# Reading an Enzyme Pocket: What a Small Binder Needs, One Edit at a Time

The most distinctive residue of this site is a tyrosine, with a lysine one helix turn further along the chain. In short-chain dehydrogenases, this pair belongs to the catalytic machinery.

The target is a bacterial short-chain dehydrogenase, and the binder is a 68-residue minibinder. Structures and verdicts alike are computed here, not measured at the bench.

Target sequence: MKSFSALFSLENRSALVTGGASGIGFAIAQRLAEQGARVCLVDRSPTVRDAAARLGDGHIGIEADVTDETAVTRACQAAIEHAGKIDILVNNAGIALIAPAAELTTQAWDTTLSINLRAPFLFARALGPHMCSNGFGRIVNLASQAALVALEGHIAYTASKAGILGLTKVLAFEWGPHGVTTNAVSPTVVETELGKQVWAGPVGDAFRAQVPTGRFAQPDEIACAVTYLVSEAAAMVNGENLVVDGGYTIR

Starting binder: MKFFISYNNEEPYVIDADKDSTEEEDFPDIPAGDKAKAYYDKEKKVFVLVVRIKDSSGNEEDVEVLRR

Backbone model:
């Protein structure tokens, strides 16, 4: 019988995290590295290599546009070459382009789906067979409370995040027999250093008042949920949407 | 009129077109290394929000989000 700490250890595991140069993606990467995983960050930001260096020795950053199928394939190959294998995929990269449904352009719609939905498919397709052949894998897709409830102006974002829930179920079903689980995490608003002042005023106060816990989530609280889902302790969690929203969506 | 852009499930960046509107050719920075502008098209009498991001070839591409 494994110890409790051994069930949550990520020693000898390797992870690829998209959108990992900053914010929630970096917080996820920090917790995975803390638990012993070797982490490969993928981000279109040129700072991604510096971010990987901040995680410590043995981690790498790969600058890549996640909407570019060739760039995705090359990033996944480079990650496998560096780490020897990839056990964990976290699809965190995303964008929200907010506009009333009648006014959102088709270009903004296509861009949103390309980043939020198509890219997770591309990474899963690039890494999933590899994980299946190894007999172990963990895929976590960042969704959103917007996948479950309507938010004004979020038509493309909601469509993409609801699509992530469907994609998660299919991957869980097809790859579960091979020891690969696929789950989603659906956060509420997550407060980061860059966005603190956006939510400081009356609009933010009103939104926080609707959350039963009375506040927004912190990046580390999302990172902890992801860390559980990629552990051996979560082996029977498959095809699930773990909502980390302080109760916002159940009211 | 306010416009909102969010990256990687984080708090939105806000452009207030009534206060932060720029000339059509200007493209100030926003998070994630992208650029965005909001301006008033006097001929068509609408506000326009455009986000400039890298396309699949690594070139910058302007994505028009909305006109109103």
């Amino acid at each position: 019988m494994k110890s409790f700490s051994a069930l949550f250890s990520l020693e000898n595991r390797s992870a690829l995290v998209t959108g990992g140069a900053s914010g929630i993606g970096f917080a996820i990467a920090q917790r995975l590295a803390e638990q012993g995983a070797r982490v490969c960050l993928v981000d279109r930001s040129p700072t991604v290599r510096d971010a990987a260096a901040r995680l410590g020795d043995g981690h790498i950053g790969i600058e890549a546009d996640v909407t570019d199928e060739t760039a995705v394939t090359r990033a996944c190959q480079a990650a496998i070459e560096h780490a020897g294998k990839i056990d964990i995929l976290v699809n965190n990269a995303g964008i929200a382009l907010i506009a009333p449904a009648a006014e959102l352009t088709t270009q903004a719609w296509d861009t949103t789906l390309s980043i939020n939905l198509r890219a997770p498919f591309l990474f899963a397709r690039a890494l999933g067979p590899h994980m299946c052949s190894n007999g172990f894998g963990r895929i976590v897709n960042l969704a959103s409370q917007a996948a479950l409830v309507a938010l004004e102006g979020h038509i493309a974002y909601t469509a993409s995040k609801a699509g992530i829930l469907g994609l998660t179920k299919v991957l869980a079903f097809e790859w579960g027999p091979h020891g690969v689980t696929t789950n989603a995490v659906s956060p509420t608003v997550v407060e980061t250093e860059l966005g603190k002042q956006v939510w400081a005023g009356p609009v933010g106060d009103a939104f926080r008042a609707q959350v039963p816990t009375g506040r927004f989530a912190q990046p580390d609280e999302i990172a902890c949920a992801v860390t559980y889902l990629v552990s051996e302790a979560a082996a029977m969690v498959n095809g699930e949407n773990l909502v980390v929203d302080g109760g916002y969506t159940i009211r | 009129m306010k416009f909102f852009i969010s990256y990687n499930n984080e708090e939105p960046y806000v452009i207030d077109a009534d206060k932060d509107s720029t000339e059509e050719e200007d493209f100030p920075d926003i998070p994630a290394g992208d650029k965005a502008k909001a301006y008033y098209d006097k001929e068509k009498k609408v506000f326009v929000l455009v986000v400039r991001i890298k396309d699949s070839s690594g070139n910058e591409e302007d994505v028009e989000v909305l006109r109103r």

On the target, the tyrosine is Y157 and the lysine is K161. Nearby lie a greasy patch that includes V189 and W199, a strand running from I95 to I98, and charged residues such as R44, D65 and E103. The starting binder has no reliably predicted placement against any of them, so its own contacts cannot be listed. It is the first incumbent, the design each variant must beat.

## The loop after the binder's first strand

Q: The first variant carries two edits, N8M and E11D, both in a binder loop. What N8 and E11 touch beforehand is unknown. Is the pair deleterious to binding of the target?

A: Yes, it is predicted to be deleterious, and the incumbent stays. The model still finds no dependable placement, so no contacts explain the result. E11D keeps the negative charge on a shorter side chain, while N8M swaps a polar group for a greasy one; the two effects cannot be separated.

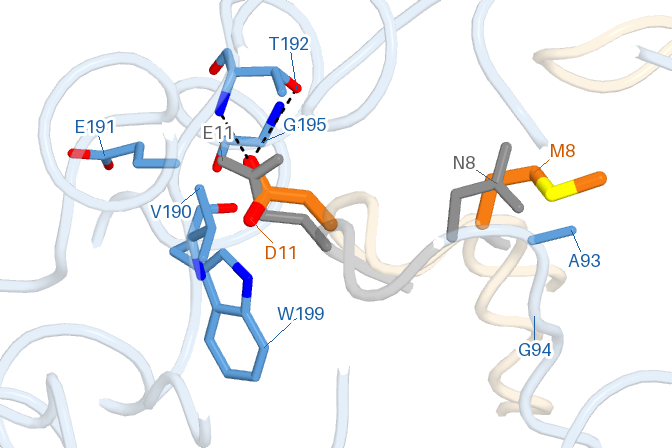
Close-up of N8M and E11D, with the old side chains in gray, the new ones in orange and target residues including N-terminal-side A93 and G94, V190 and W199 in blue. Only one of the repeated predictions is pictured each time, with dashes for its possible hydrogen bonds; the text follows the consensus of the predictions, so the two can differ.

Q: The next variant returns to position 11 with E11R and adds V51I, on the binder's fourth strand. Neither old residue has a known contact. In the computational model, does this pair tighten or loosen the complex with the target?

A: It loosens the modelled complex, and the incumbent stays. Again there is no trustworthy pose. Arginine reverses the charge at position 11 but is still charged, which may suit the greasy surroundings of V189 and W199 poorly. V51I is a milder change, though its share of the loss is unknown.

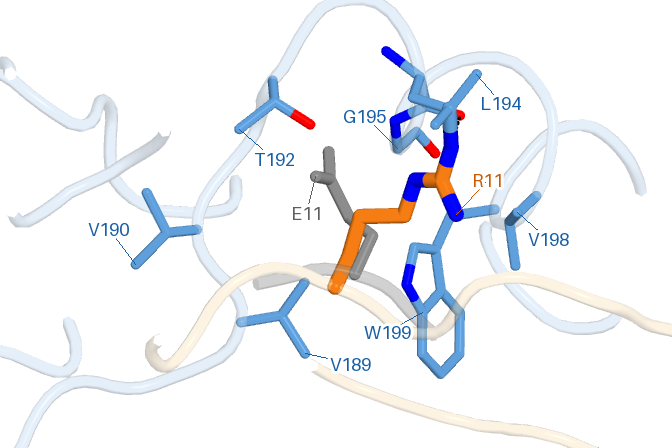
Close-up of E11R beside the target's V189, L194, V198 and W199.

Q: Now E11L comes alone, replacing the charge with a greasy side chain. The contacts of E11 are still unknown. I'm sorry to bother you, but could you say whether this is a favourable change for binding the target?

A: Neutral: the predicted binding is about the same, so the edit is not carried forward. Yet the local picture becomes clear. L11 packs against the target's V189, E191, G195, W199 and F216, and its backbone hydrogen-bonds to that of V190. A greasy side chain plausibly suits this patch, even though the overall verdict does not move.

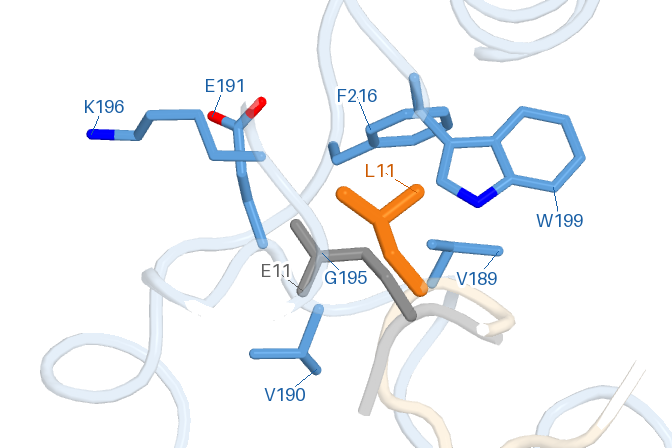
Close-up of E11L with the target's V189, V190, E191, W199 and F216.

Q: Position 8 is tried again, this time by itself: N8F puts an aromatic ring where a small polar side chain was. The incumbent is still the starting binder, so the contacts of N8 remain unknown. Is N8F tolerated without loss of affinity?

A: No, predicted affinity is lost, and N8 stays. The variant has no reliable pose, so the contacts cannot say why. One possibility is that a bulky, nonpolar ring is a poor substitute for asparagine beside polar groups such as the target's N92.

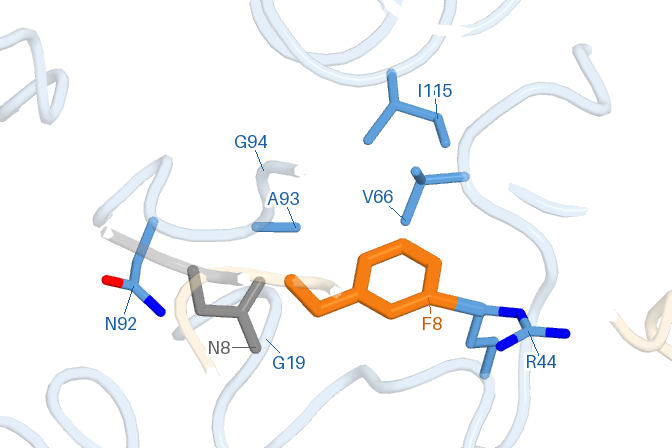
Close-up of N8F near the target's R44, N92, A93 and G94.

Q: E11L returns, now together with N9M. Both edits swap polar loop residues of the binder for greasy ones, and neither old residue has a known contact. Give a verdict on the pair: tighter, looser, or same binding?

A: Tighter, by prediction, and both edits are carried forward. M9 packs against the target's S144, Q145, L151, Y157, P187, T188 and V189, while its backbone hydrogen-bonds to Y157 and to the backbone of V190. L11 keeps the contacts it makes alone. Since E11L by itself is roughly neutral, N9M probably matters here, but it is never tested without L11.

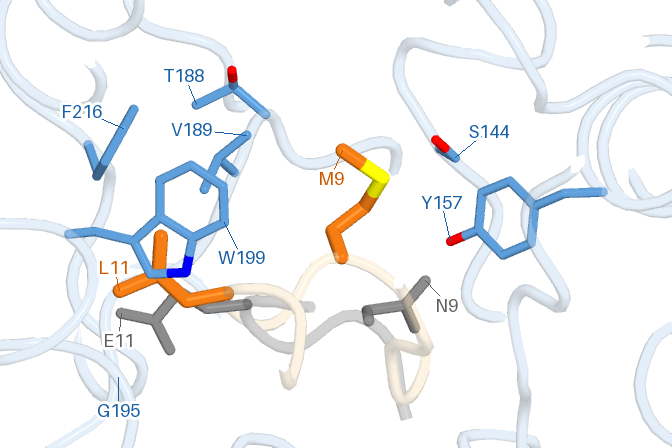
Close-up of N9M and E11L with the target's S144, Y157, V189, W199 and F216.

Q: The incumbent now has a confident modelled pose, so old contacts can be read. Between M9 and L11, the side chain of E10 hydrogen-bonds to the backbone of the target's I24 and packs on G23, I24 and T192. Is E10M deleterious to binding of the target?

A: Yes, it is predicted to be deleterious, and E10 stays. M10 still packs on the same three residues but loses the hydrogen bond to I24. Elsewhere, the binder's N8 gains one to N92, which does not rescue the variant. The likely reason is that methionine fills the space without replacing glutamate's polar contact.

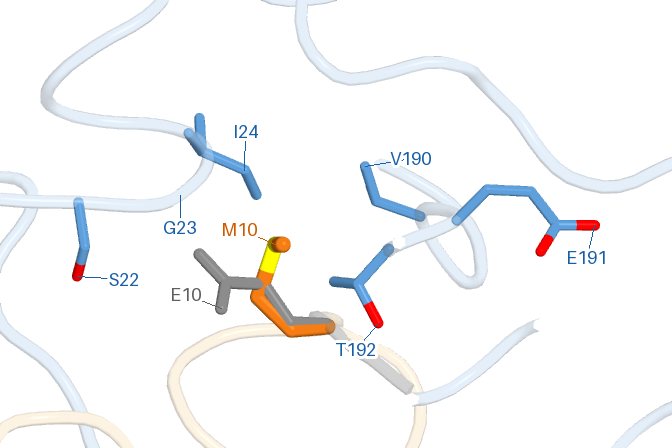
Close-up of E10M with the target's G23, I24 and T192.

Q: Position 10 changes again, to E10K, alongside D62E on the binder's last strand. E10 has the contacts just described; D62 hydrogen-bonds through its backbone to the target's Q107. In the computational model, does this pair tighten or loosen the complex with the target?

A: It loosens the modelled complex by a large margin, so neither edit is kept. The confident pose disappears, taking both sets of contacts with it. Lysine reverses the charge at position 10, a plausible source of trouble, whereas D62E preserves charge. Still, the pair is only tested together.

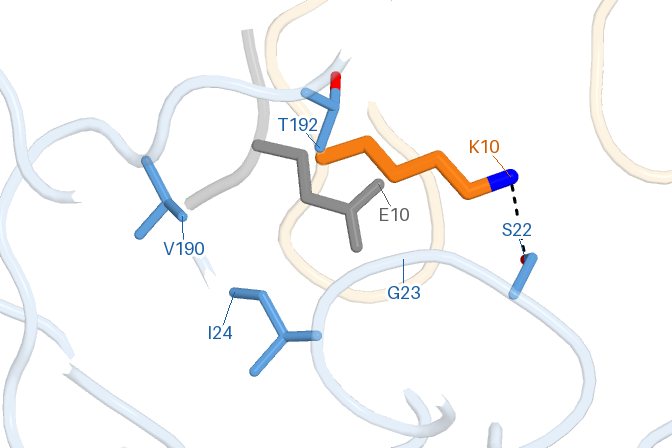
Close-up of E10K near the target's G23, I24 and T192.

## The binder's tail and first strand

Q: Near the binder's C-terminus, R67 only grazes the target's E103. The edit R67T replaces its long, positively charged side chain with a short, neutral one. I'm sorry to bother you, but could you say whether this is a favourable change for binding the target?

A: Unfavourable, the model predicts, and R67 stays. T67 makes the same slight contact with E103, so the listed contacts do not explain the loss. Removing a positive charge near an acidic residue may contribute.

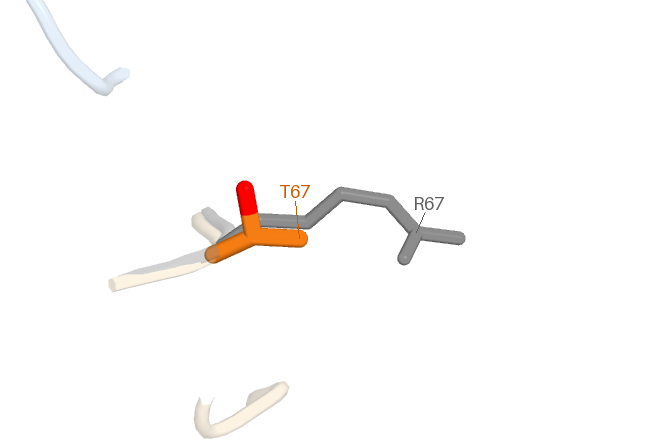
Close-up of R67T, where no target residue is close enough to be drawn.

Q: On the binder's first strand, Y7 lays its side chain against the target's I95. Y7V keeps a greasy character but removes the aromatic ring. Is it tolerated without loss of affinity?

A: No, the predicted loss of affinity is large, and Y7 stays. The model no longer places the binder with confidence. Valine is much smaller than tyrosine, so it probably covers less of the surface around I95.

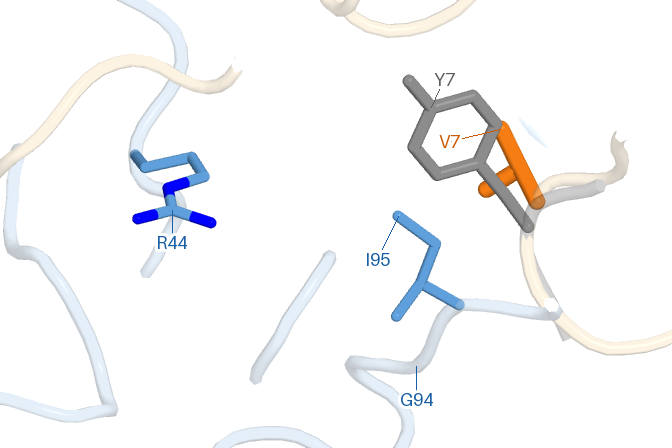
Close-up of Y7V with the target's R44, G94 and I95.

## Charged partners around D65 and R44

Q: On the binder's fourth strand, D55 lies at the edge of contact with the target's D65, one acid facing another. The edit is D55K. Give a verdict: tighter, looser, or same binding?

A: Tighter, by prediction, and K55 joins the incumbent. It forms a salt bridge with D65 and a hydrogen bond to T67. The likely reason is simple: opposite charges attract, where two negative ones repel.

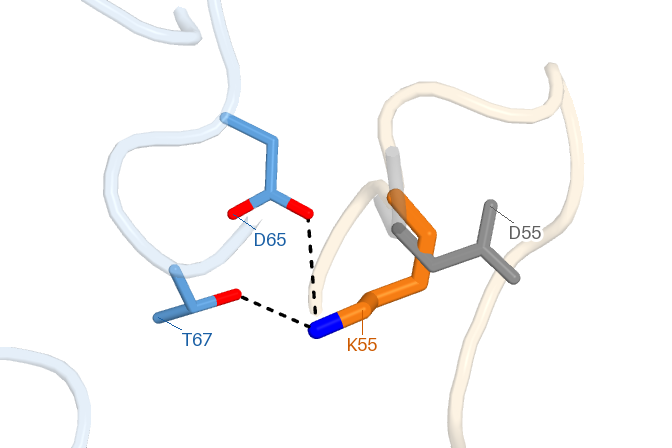
Close-up of D55K with the target's D65 and T67.

Q: The next variant pairs D34N, in a binder loop, with V65L, on the last strand. D34 forms a salt bridge with the target's R44. V65 packs on L97 and shares a backbone-to-backbone hydrogen bond with T105. Is the pair deleterious to binding of the target?

A: Yes, strongly so in the prediction, and both old residues stay. No confident pose survives. Asparagine has no charge to offer R44, and leucine is larger than valine beside L97; either change could contribute, and the pair does not reveal which dominates.

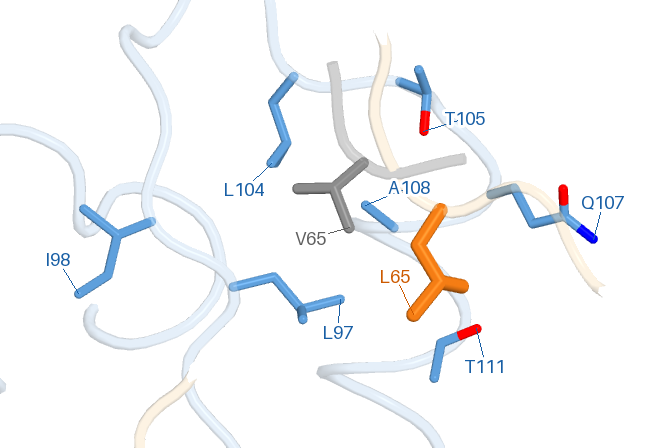
Close-up of V65L with the target's L97, T105, Q107 and A108.

Q: Back at position 55, the incumbent's K55 holds its salt bridge to the target's D65 and its hydrogen bond to T67. The edit is K55H. In the computational model, does it tighten or loosen the complex with the target?

A: It loosens the modelled complex, and K55 stays. H55 packs on D65 and hydrogen-bonds to it, but the salt bridge and the T67 contact are gone. Histidine is shorter than lysine and mostly uncharged at neutral pH, which probably makes it the weaker partner for an acid.

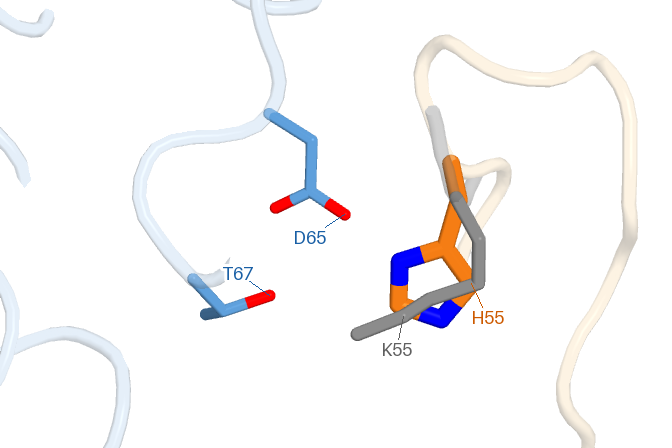
Close-up of K55H with the target's D65 and T67.

## The last strand and the outlying positions

Q: L66, on the binder's last strand, packs on the target's A99 and E103. L66V trims the side chain while keeping it greasy. I'm sorry to bother you, but could you say whether this is a favourable change for binding the target?

A: Favourable, the model predicts, and V66 is carried forward. It packs on the same A99 and E103, while neighbouring V65 gains contact with the target's A108. A slightly smaller side chain may let the strand settle better, though the contact changes are modest.

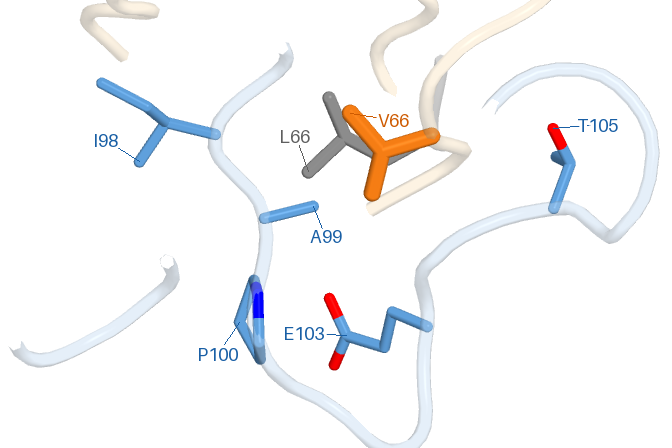
Close-up of L66V with the target's A99, P100 and E103.

Q: Two edits now fall where the binder has no steady contact with the target: I15F on the second strand and P31A in a loop. Are they tolerated together without loss of affinity?

A: Yes, and predicted affinity even improves, so both are kept. F15 still touches nothing on the target, and A31 only brushes S22. Elsewhere, the binder's I5 and V51 both gain packing on L97. The direct contacts do not explain the gain; an indirect effect through the binder's own fold is possible, and credit cannot be divided.

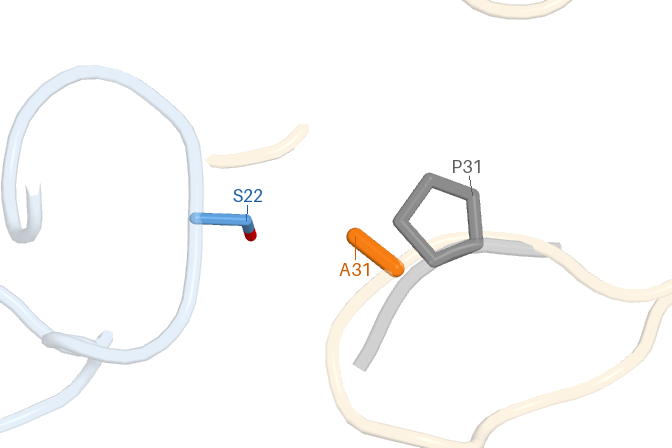
Close-up of P31A with the target's S22.

Q: E64, on the last strand, reaches the target's T105 through a backbone hydrogen bond. E64N removes a negative charge while keeping a polar side chain. Give a verdict: tighter, looser, or same binding?

A: About the same, by prediction, so E64 stays. N64 keeps the backbone bond to T105 and adds one to Q107; the binder's R67 also packs on P100 and forms a salt bridge with E103. Against that, M9 loses L151, V51 loses L97 and V65 loses its backbone bond to T105. These gains and losses plausibly offset each other.

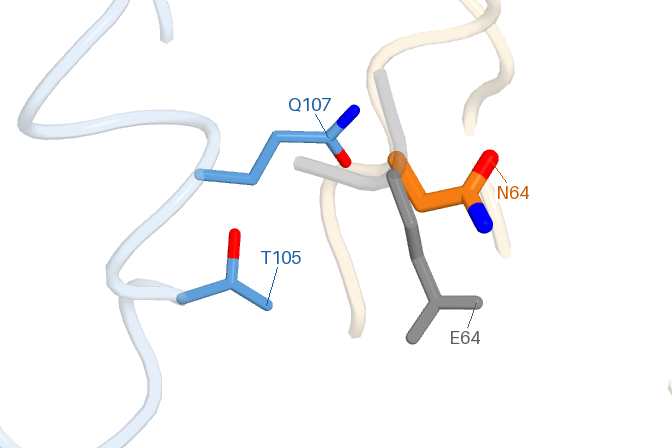
Close-up of E64N with the target's T105 and Q107.

## The first strand and its distant partners

Q: I5, on the binder's first strand, packs on the target's I95 and L97, while R67 grazes E103. The variant combines I5M with R67M. Is the pair deleterious to binding of the target?

A: Yes, with a large predicted loss, and both old residues stay. The confident pose is gone. R67M removes a positive charge near E103, and I5M puts a more flexible side chain against I95 and L97. Either may hurt, but their shares are unknown.

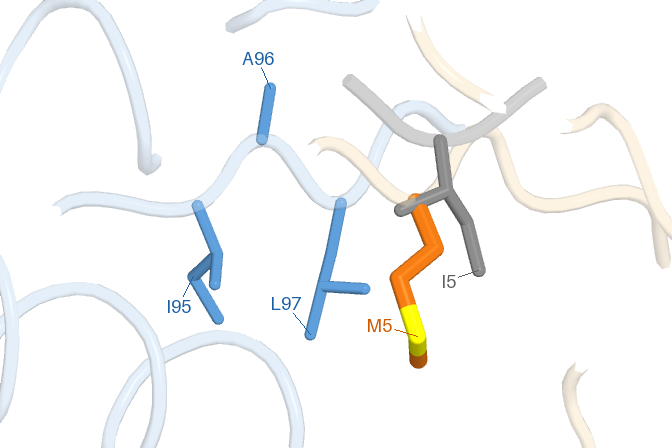
Close-up of I5M with the target's I95, A96 and L97.

Q: Position 5 changes once more, to I5P, together with D34I. I5 has the packing just described, and D34 still holds its salt bridge to the target's R44. In the computational model, does this pair tighten or loosen the complex with the target?

A: It loosens the modelled complex severely, and the incumbent stands. No dependable pose remains. Proline tends to disrupt strands, and isoleucine cannot pair with R44's charge, so both edits are plausible causes that this variant cannot separate.

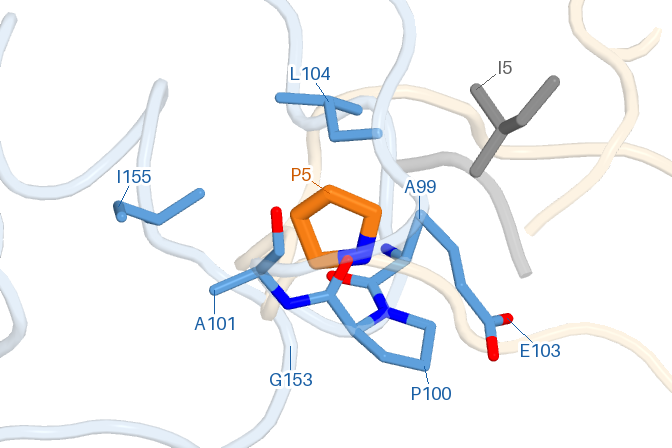
Close-up of I5P, with the variant laid onto the earlier design's pose near the target's P100, E103 and L104.

## The design that stands at the end

The overall best is the incumbent carrying N9M, E11L, D55K, L66V, I15F and P31A. It is predicted to bind far better than the starting binder, with a confident modelled interface.

Final binder: MKFFISYNMELPYVFDADKDSTEEEDFPDIAAGDKAKAYYDKEKKVFVLVVRIKKSSGNEEDVEVVRR

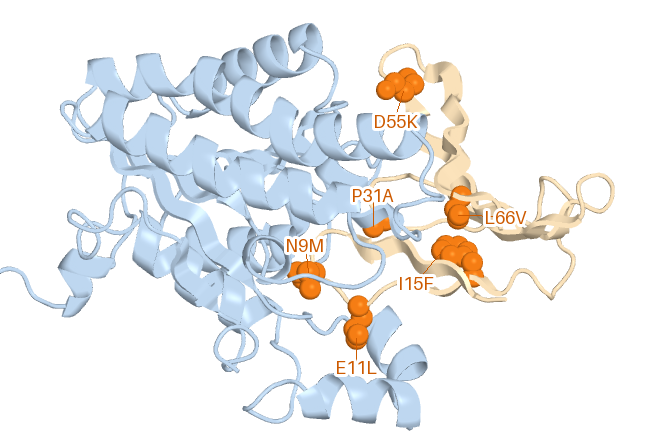
The whole final complex, with the target in pale blue, the binder in pale orange and the side chains that differ from the start as orange spheres.

## What this target wants from a binder

The predictions favor a loop at positions 8 to 11 that alternates polar and greasy. N8 hydrogen-bonds to the target's N92 and K161, and both greasy replacements fare worse, though one comes with a second edit. M9 packs beside Y157, E10 supplies a polar contact to I24, and L11 covers the patch around W199. M9 and L11 are favored as a pair; L11 alone is roughly neutral. At position 10, a merely greasy side chain is not enough.

On the first strand, the predictions favor aromatic Y7 against I95. They also favor keeping I5 against I95 and L97, although its replacements are only tried alongside other edits.

Charge should be matched to its surroundings. K55 suits D65 better than aspartate or histidine does. D34 faces R44 and is worth keeping, with the caution that both of its replacements come in pairs. R67 is preferred over threonine near E103, even though its own contact is slight.

On the last strand, compact V66 is favored over leucine, while position 64 tolerates either glutamate or asparagine. F15 and A31 help as a pair for reasons the contacts leave open. What to avoid, then, is a charge at position 11, a like charge facing D65, and the loss of the ring at position 7.